Designing a minibinder for dihydroneopterin aldolase

Our target is bacterial 7,8-dihydroneopterin aldolase.

Target sequence: MVGQIERDTDRIYIRDLLVQGIIGVNDDERDTAQDILVNVALEVDARRAGASDEIHDAVDYGAVARELVAYTRGARHLLVEKLATELARLCLGHRGVSRATVRVEKPQALSLARSAGVEITRTRDDFPTAGAEDDRACKPRGD

Starting binder sequence: MSKRMKKKMKEIVKLIVEYLEELVEEGIEVTEGNYQKIVNKFLKKNEHLLQDYDVRRRAIEVVREAFLEFVEKLKQ

In silico complex, binder last:
């Protein structure tokens, strides 16, 4: 048997986060903000927080939400796939988040659909520098 | 839906229809192909009415419905 049975994991949801920002390849999308609808599911181990009732034992989903909003407002990506990837990276930068599912939707993209978008799932293994502090801005000497 | 929300949605529908009528009078095509551009500009123009999260979420839906109805009537 090559597969194995996985247990369901605990998840934290941030649902229907509505942010206005720049996204898309069309010329009129480059200068005019549109609604971007973000949904995330964060795989966590909620057992410690559930037993202790201590805030420091839980993932701070308020902080996650604020980071997602700030990034989406300031990003100017062409592709929803790129935005979703960067949002997943942000989620995985939070201690205790083992896996992140991110859905990014554009509600105004198509008249005959409620939205168009992407949903991705990522772990830290998908980001070689995930969890490293800001090493993109630091270039050590020596190539 | 609350009476206040229903009244606000009726106001938003009136505004999008008036906007679409203005575009037609100016000779601008109102078609399904121009939907994104037209609706994004409308929502930006009226963002002062859309500050409340629930209002904006509902407005997105009613604006799309009104646009589609308007375009369908132009074909008749």
């Amino acid at each position: 048997m090559v597969g194995q049975i996985e247990r369901d994991t605990d998840r934290i949801y941030i649902r229907d986060l509505l942010v206005q920002g720049i996204i898309g390849v069309n010329d009129d999308e480059r200068d005019t903000a549109q609604d971007i609808l973000v949904n995330v599911a964060l795989e966590v181990d909620a057992r410690r927080a559930g037993a202790s009732d201590e805030i420091h034992d839980a993932v701070d989903y308020g902080a996650v939400a604020r980071e997602l909003v700030a990034y989406t407002r300031g990003a100017r990506h062409l592709l929803v796939e790129k935005l979703a990837t960067e949002l997943a990276r942000l989620c995985l930068g939070h201690r205790g988040v083992s896996r992140a599912t991110v859905r990014v939707e554009k509600p105004q993209a198509l008249s005959l659909a409620r939205s168009a978008g992407v949903e991705i799932t990522r772990t830290r293994d998908d980001f070689p520098t995930a969890g490293a502090e800001d090493d993109r801005a630091c270039k050590p000497r020596g190539d | 839906m609350s009476k206040r929300m229903k009244k606000k949605m009726k106001e938003i529908v009136k505004l999008i229809v008036e906007y679409l009528e203005e575009l037609v009078e100016e000779g601008i095509e109102v078609t399904e192909g121009n939907y994104q551009k037209i609706v994004n500009k409308f929502l930006k123009k009226n963002e002062h009415l859309l500050q409340d999260y629930d209002v904006r979420r509902r407005a997105i839906e009613v604006v799309r419905e009104a646009f589609l109805e308007f375009v369908e009537k132009l074909k008749q």

Every structure and binding outcome here is a computed prediction, not a measurement.

We begin with binder substitutions Q36R and K44N, which together are predicted to stabilize the complex. Both sit on helix 2. Q36 hydrogen-bonds to the target's E29 and Q34, whereas arginine forms a salt bridge with target D28 and lies against N26 and E29. Position 44, previously without a steady partner, now hydrogen-bonds to the backbone of target A33. Either could explain the gain, and we carry both forward.

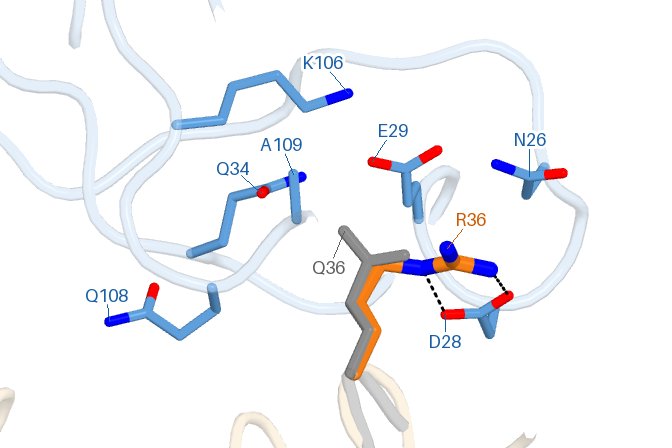
Q36R near target N26, D28 and E29, with the old side chain gray, the new one orange and target residues blue. Throughout, dashed lines are the polar contacts of just the one model drawn; only those that persist from model to model count as bonds in the text.

Adding N44Q, Y53F and L74Q is predicted to destabilize the complex greatly, leaving no reliable pose. Phenylalanine lacks the hydroxyl with which Y53, on helix 3, can bond to the backbone of target D16, and glutamine may be too long to keep the bond to target A33. L74 has no steady contact to lose.

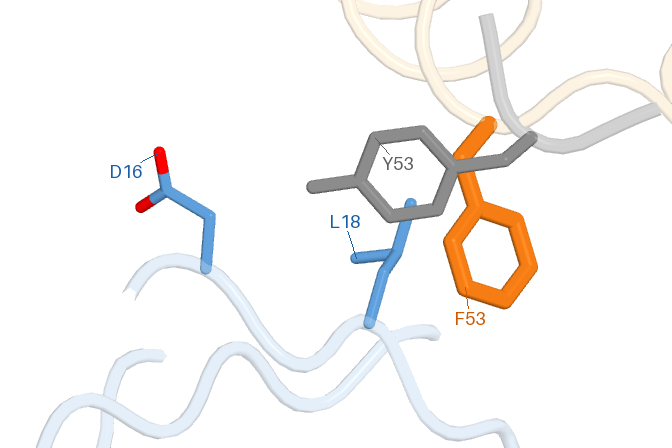
Y53F beside target D16 and L18.

The next mutant, R36M with N40R, is predicted to destabilize the complex. The salt bridge to target D28 moves from binder position 36 to 40, which gives up its contact with target Q108, while methionine rests against target E29 and Q108. So it seems to matter where the positive charge comes from.

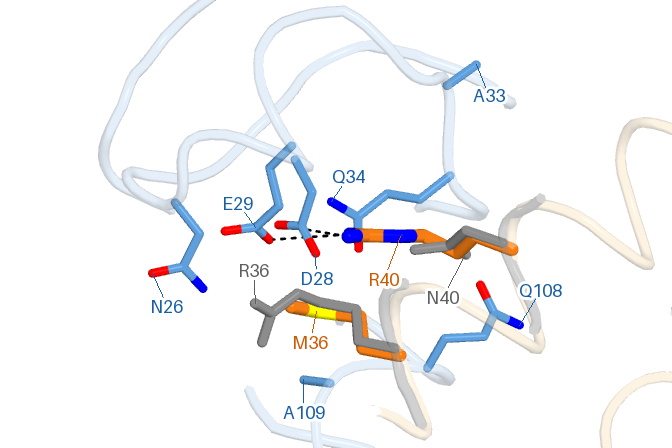
R36M and N40R among target D28, E29, Q34 and Q108.

Now take Y53F with L68S. The pair is predicted to be strongly destabilizing, and the binder cannot be placed with confidence. Besides removing the hydroxyl, it puts a small polar residue where helix 3 has a leucine against target S111 and L112, probably sacrificing hydrophobic contact.

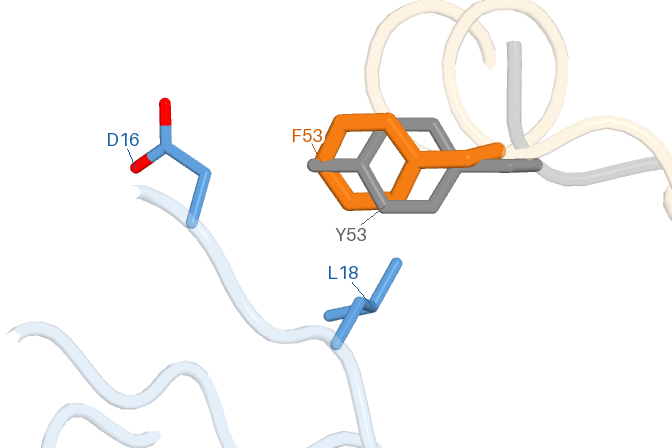
Y53F with target D16 and L18.

E32R, K37G and I60T together are predicted to destabilize the complex severely. With no trustworthy pose, we can only consider the old contacts: loop residue E32 touches target L112, K37 touches target D28, and I60 covers target L18 and D35. Glycine may loosen helix 2, and threonine offers less hydrophobic surface than isoleucine.

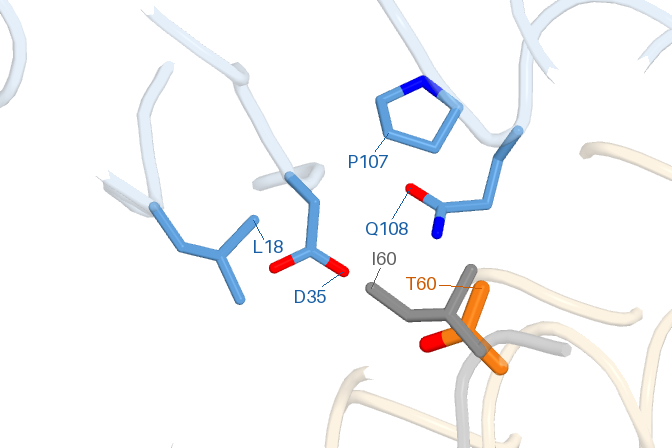
I60T, overlaid on the earlier design's pose, near target L18 and D35.

With R36P and V39L, we get a large predicted destabilization and no dependable pose. Proline cannot form the salt bridge to target D28 and probably distorts helix 2. V39 only grazes target Q108, and we cannot separate the effect of enlarging it.

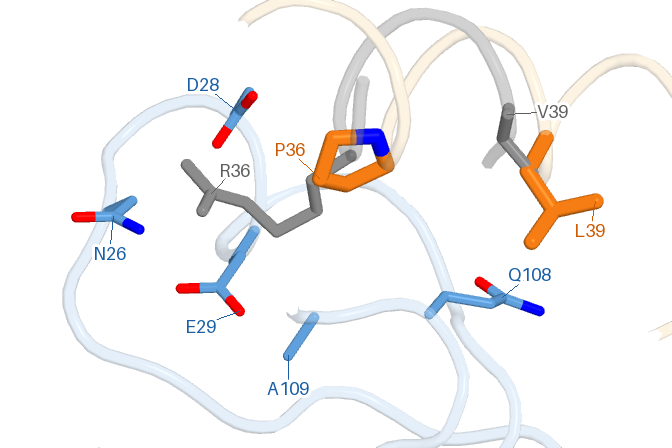
R36P and V39L near target D28, E29 and Q108.

Next come R36Y, Y53I and R64Y, predicted to destabilize the complex sharply. The new arrangement is uncertain, but each replaced side chain makes a polar link in the best design so far: R36 to target D28, Y53 to the backbone of target D16, and R64 to that of target S111. Bulk is probably a poor substitute for these.

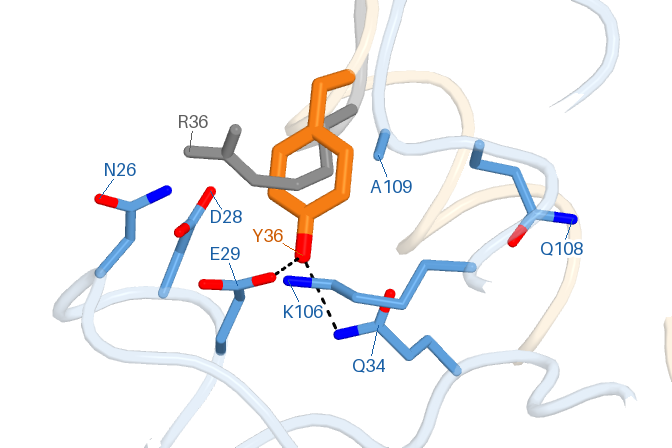
R36Y near target N26, D28 and E29.

Pairing N40R with L68M is predicted to destabilize the complex greatly. R40 forms salt bridges with target D28 and E29, yet target L112 loses contact with binder positions 68 and 32. Both mutants carrying N40R lose that E32 contact, so the added charge pairing may come at the expense of packing elsewhere.

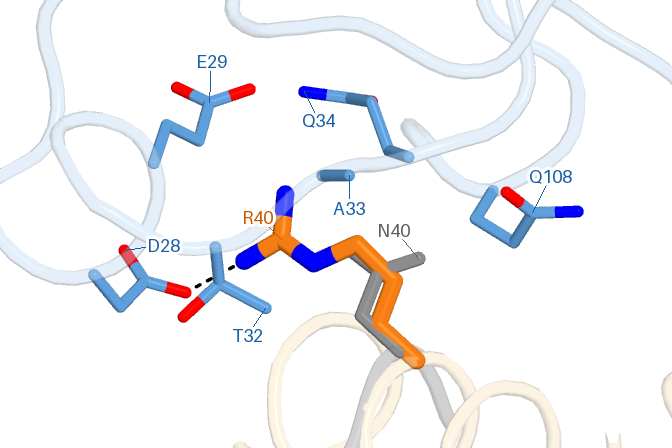
N40R among target D28, E29, Q34 and Q108.

The combination of L43K, Y53E and R57F is predicted to be highly destabilizing. K43 takes up a salt bridge with target D35, while binder R56 loses its own. F57 reaches target L37 but cannot keep the salt bridge to D16, and E53 loses the bond to that same residue's backbone. The gains, which include a bridge from binder E61 to target R114, apparently do not compensate.

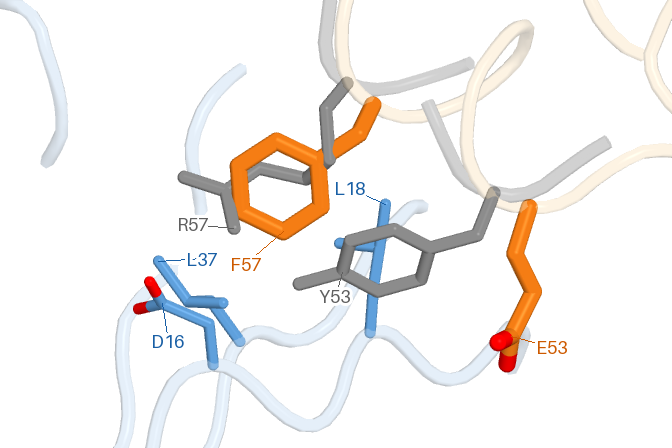
R57F and Y53E beside target D16, L18 and L37.

For N40I, N44I and R56Q, the prediction is a far less stable complex with no settled pose. An isoleucine side chain cannot hydrogen-bond to target A33, and glutamine lacks the charge that pairs R56 with target D35. This stretch of the target seems to prefer polar and charged partners.

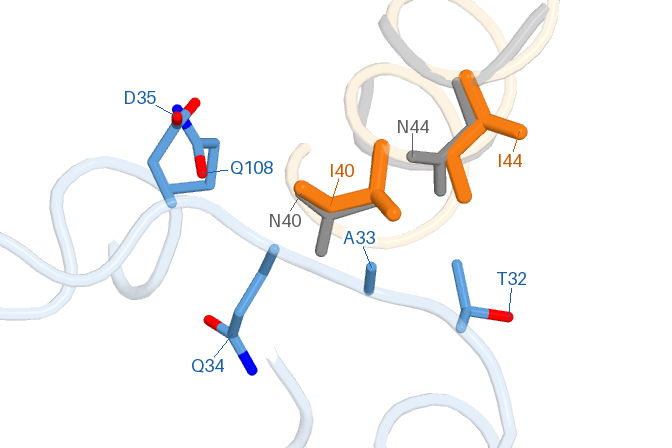
N40I and N44I, overlaid on the earlier design's pose, near target A33, Q34 and Q108.

R36N with N44E is predicted to destabilize the complex. The shorter N36 finds the backbone of target Q108 but abandons the acidic patch at D28 and E29. E44 loses the bond to target A33 and only brushes T32. Both interactions gained in our first mutant are gone, which plausibly explains the decline.

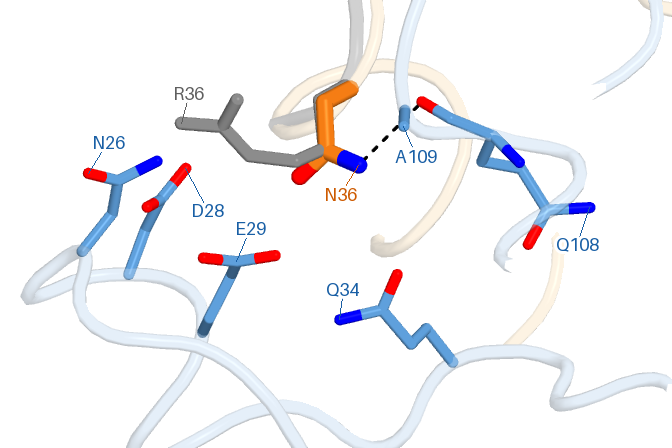
R36N near target D28, E29 and Q108.

Two tryptophans, N44W and L68W, are predicted to destabilize the complex substantially. W44 finds no steady partner, and W68 keeps target L112 but loses S111. Binder N40 also lets go of target Q34, and binder R64 loses its bond to target S111. The large rings may fit these sites poorly.

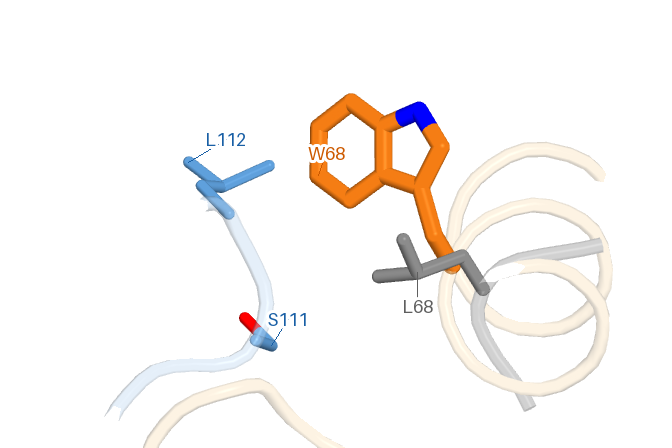
L68W beside target S111 and L112.

Combining Y53F with I60L brings a large predicted loss of stability. F53 still lies against target D16 and L18, but without the hydrogen bond, and L60 leaves target L18 for P107. Every mutant containing Y53F fares badly, suggesting that the hydroxyl matters, though that substitution never appears alone.

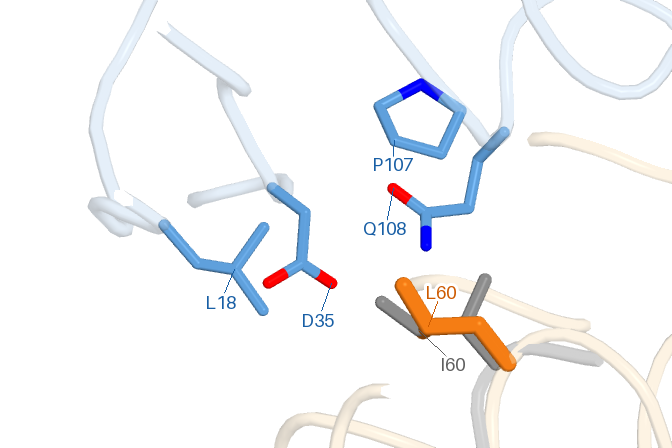
I60L among target L18, D35 and P107.

Now consider T31S, N34R and V39S, which together are predicted to stabilize the complex. Binder loop positions 31 and 34 have no steady target contact before or after, and position 39 still only grazes target Q108. Binder E32 even loosens its contact with target L112. The contacts do not explain this gain, but all three substitutions join the best design so far.

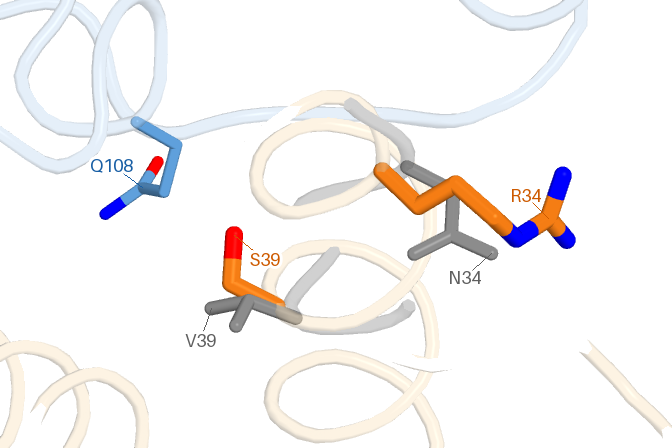
V39S and N34R with target Q108.

On that background, E32Y, N40A and R64S are predicted to destabilize the complex greatly, and no clear pose emerges. Alanine is probably too short to span target Q34 and Q108 as N40 does. Serine removes a positive charge near target R114, but may also forfeit the contact with S111.

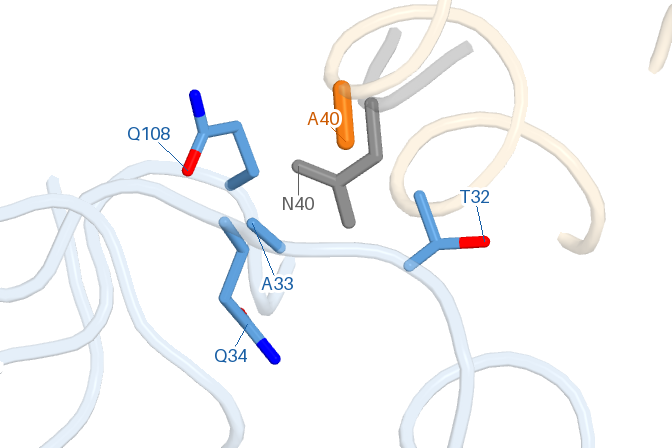
N40A near target Q34 and Q108.

The mutant with L43T, I60V and E61D is predicted to be much less stable in complex. Binder T43, S39 and N40 all gain hydrogen bonds to target Q108. However, N40 loses its packing, and V60 leaves target L18 and D35 for P107 and Q108, while position 61 stays peripheral. Extra hydrogen bonds apparently cannot replace that fit.

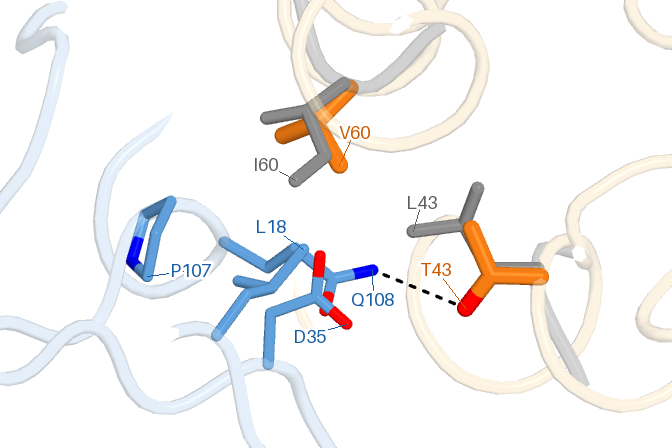
I60V and L43T among target L18, D35, P107 and Q108.

S39H, R64F and L68F are predicted to destabilize the complex severely. Rigid rings may crowd the target loop bearing Q108, S111 and L112, although without a reliable pose this remains a guess.

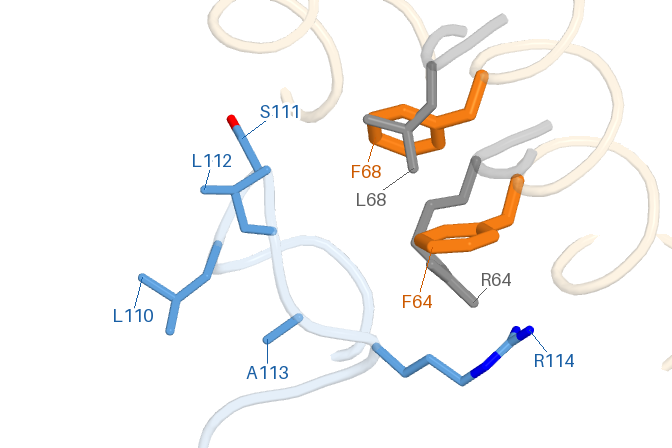
R64F and L68F near target S111, L112 and R114.

Our best design overall therefore carries T31S, N34R, Q36R, V39S and K44N. It is predicted to form a far more stable complex than the starting binder, with a confidently modelled interface.

Final binder sequence: MSKRMKKKMKEIVKLIVEYLEELVEEGIEVSEGRYRKISNKFLNKNEHLLQDYDVRRRAIEVVREAFLEFVEKLKQ

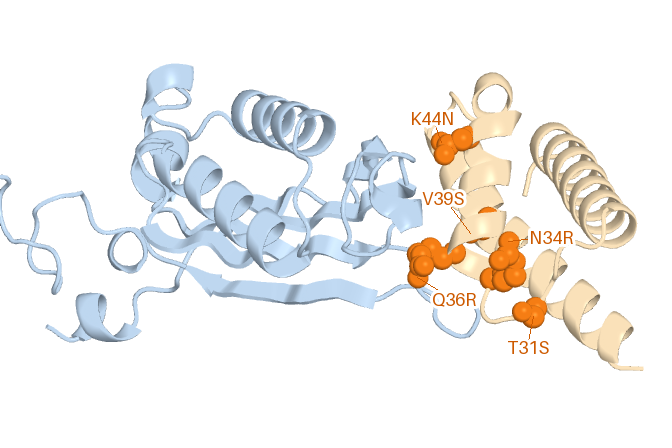
The final complex, with the target pale blue, the binder pale orange and side chains that differ from the start as orange spheres.

So what does this target want? Because the substitutions come in groups, each preference is an inference. On binder helix 2, the predictions favor arginine at 36, alongside K37, facing the target's acidic patch at D28 and E29. They favor a compact hydrogen-bonding asparagine at 44 for the backbone of target A33, with binder Y35, N40 and L43 packed around target Q108.

On helix 3, they favor a tyrosine hydroxyl at 53 for the backbone of target D16, arginines at 56 and 57 for target D35 and D16, and isoleucine at 60 against target L18. Binder R64 and L68 cover the target's loop at S111 and L112. The predictions argue against proline or glycine in helix 2, arginine at 40, aromatic rings at 64 and 68, and trading established packing for additional polar contacts.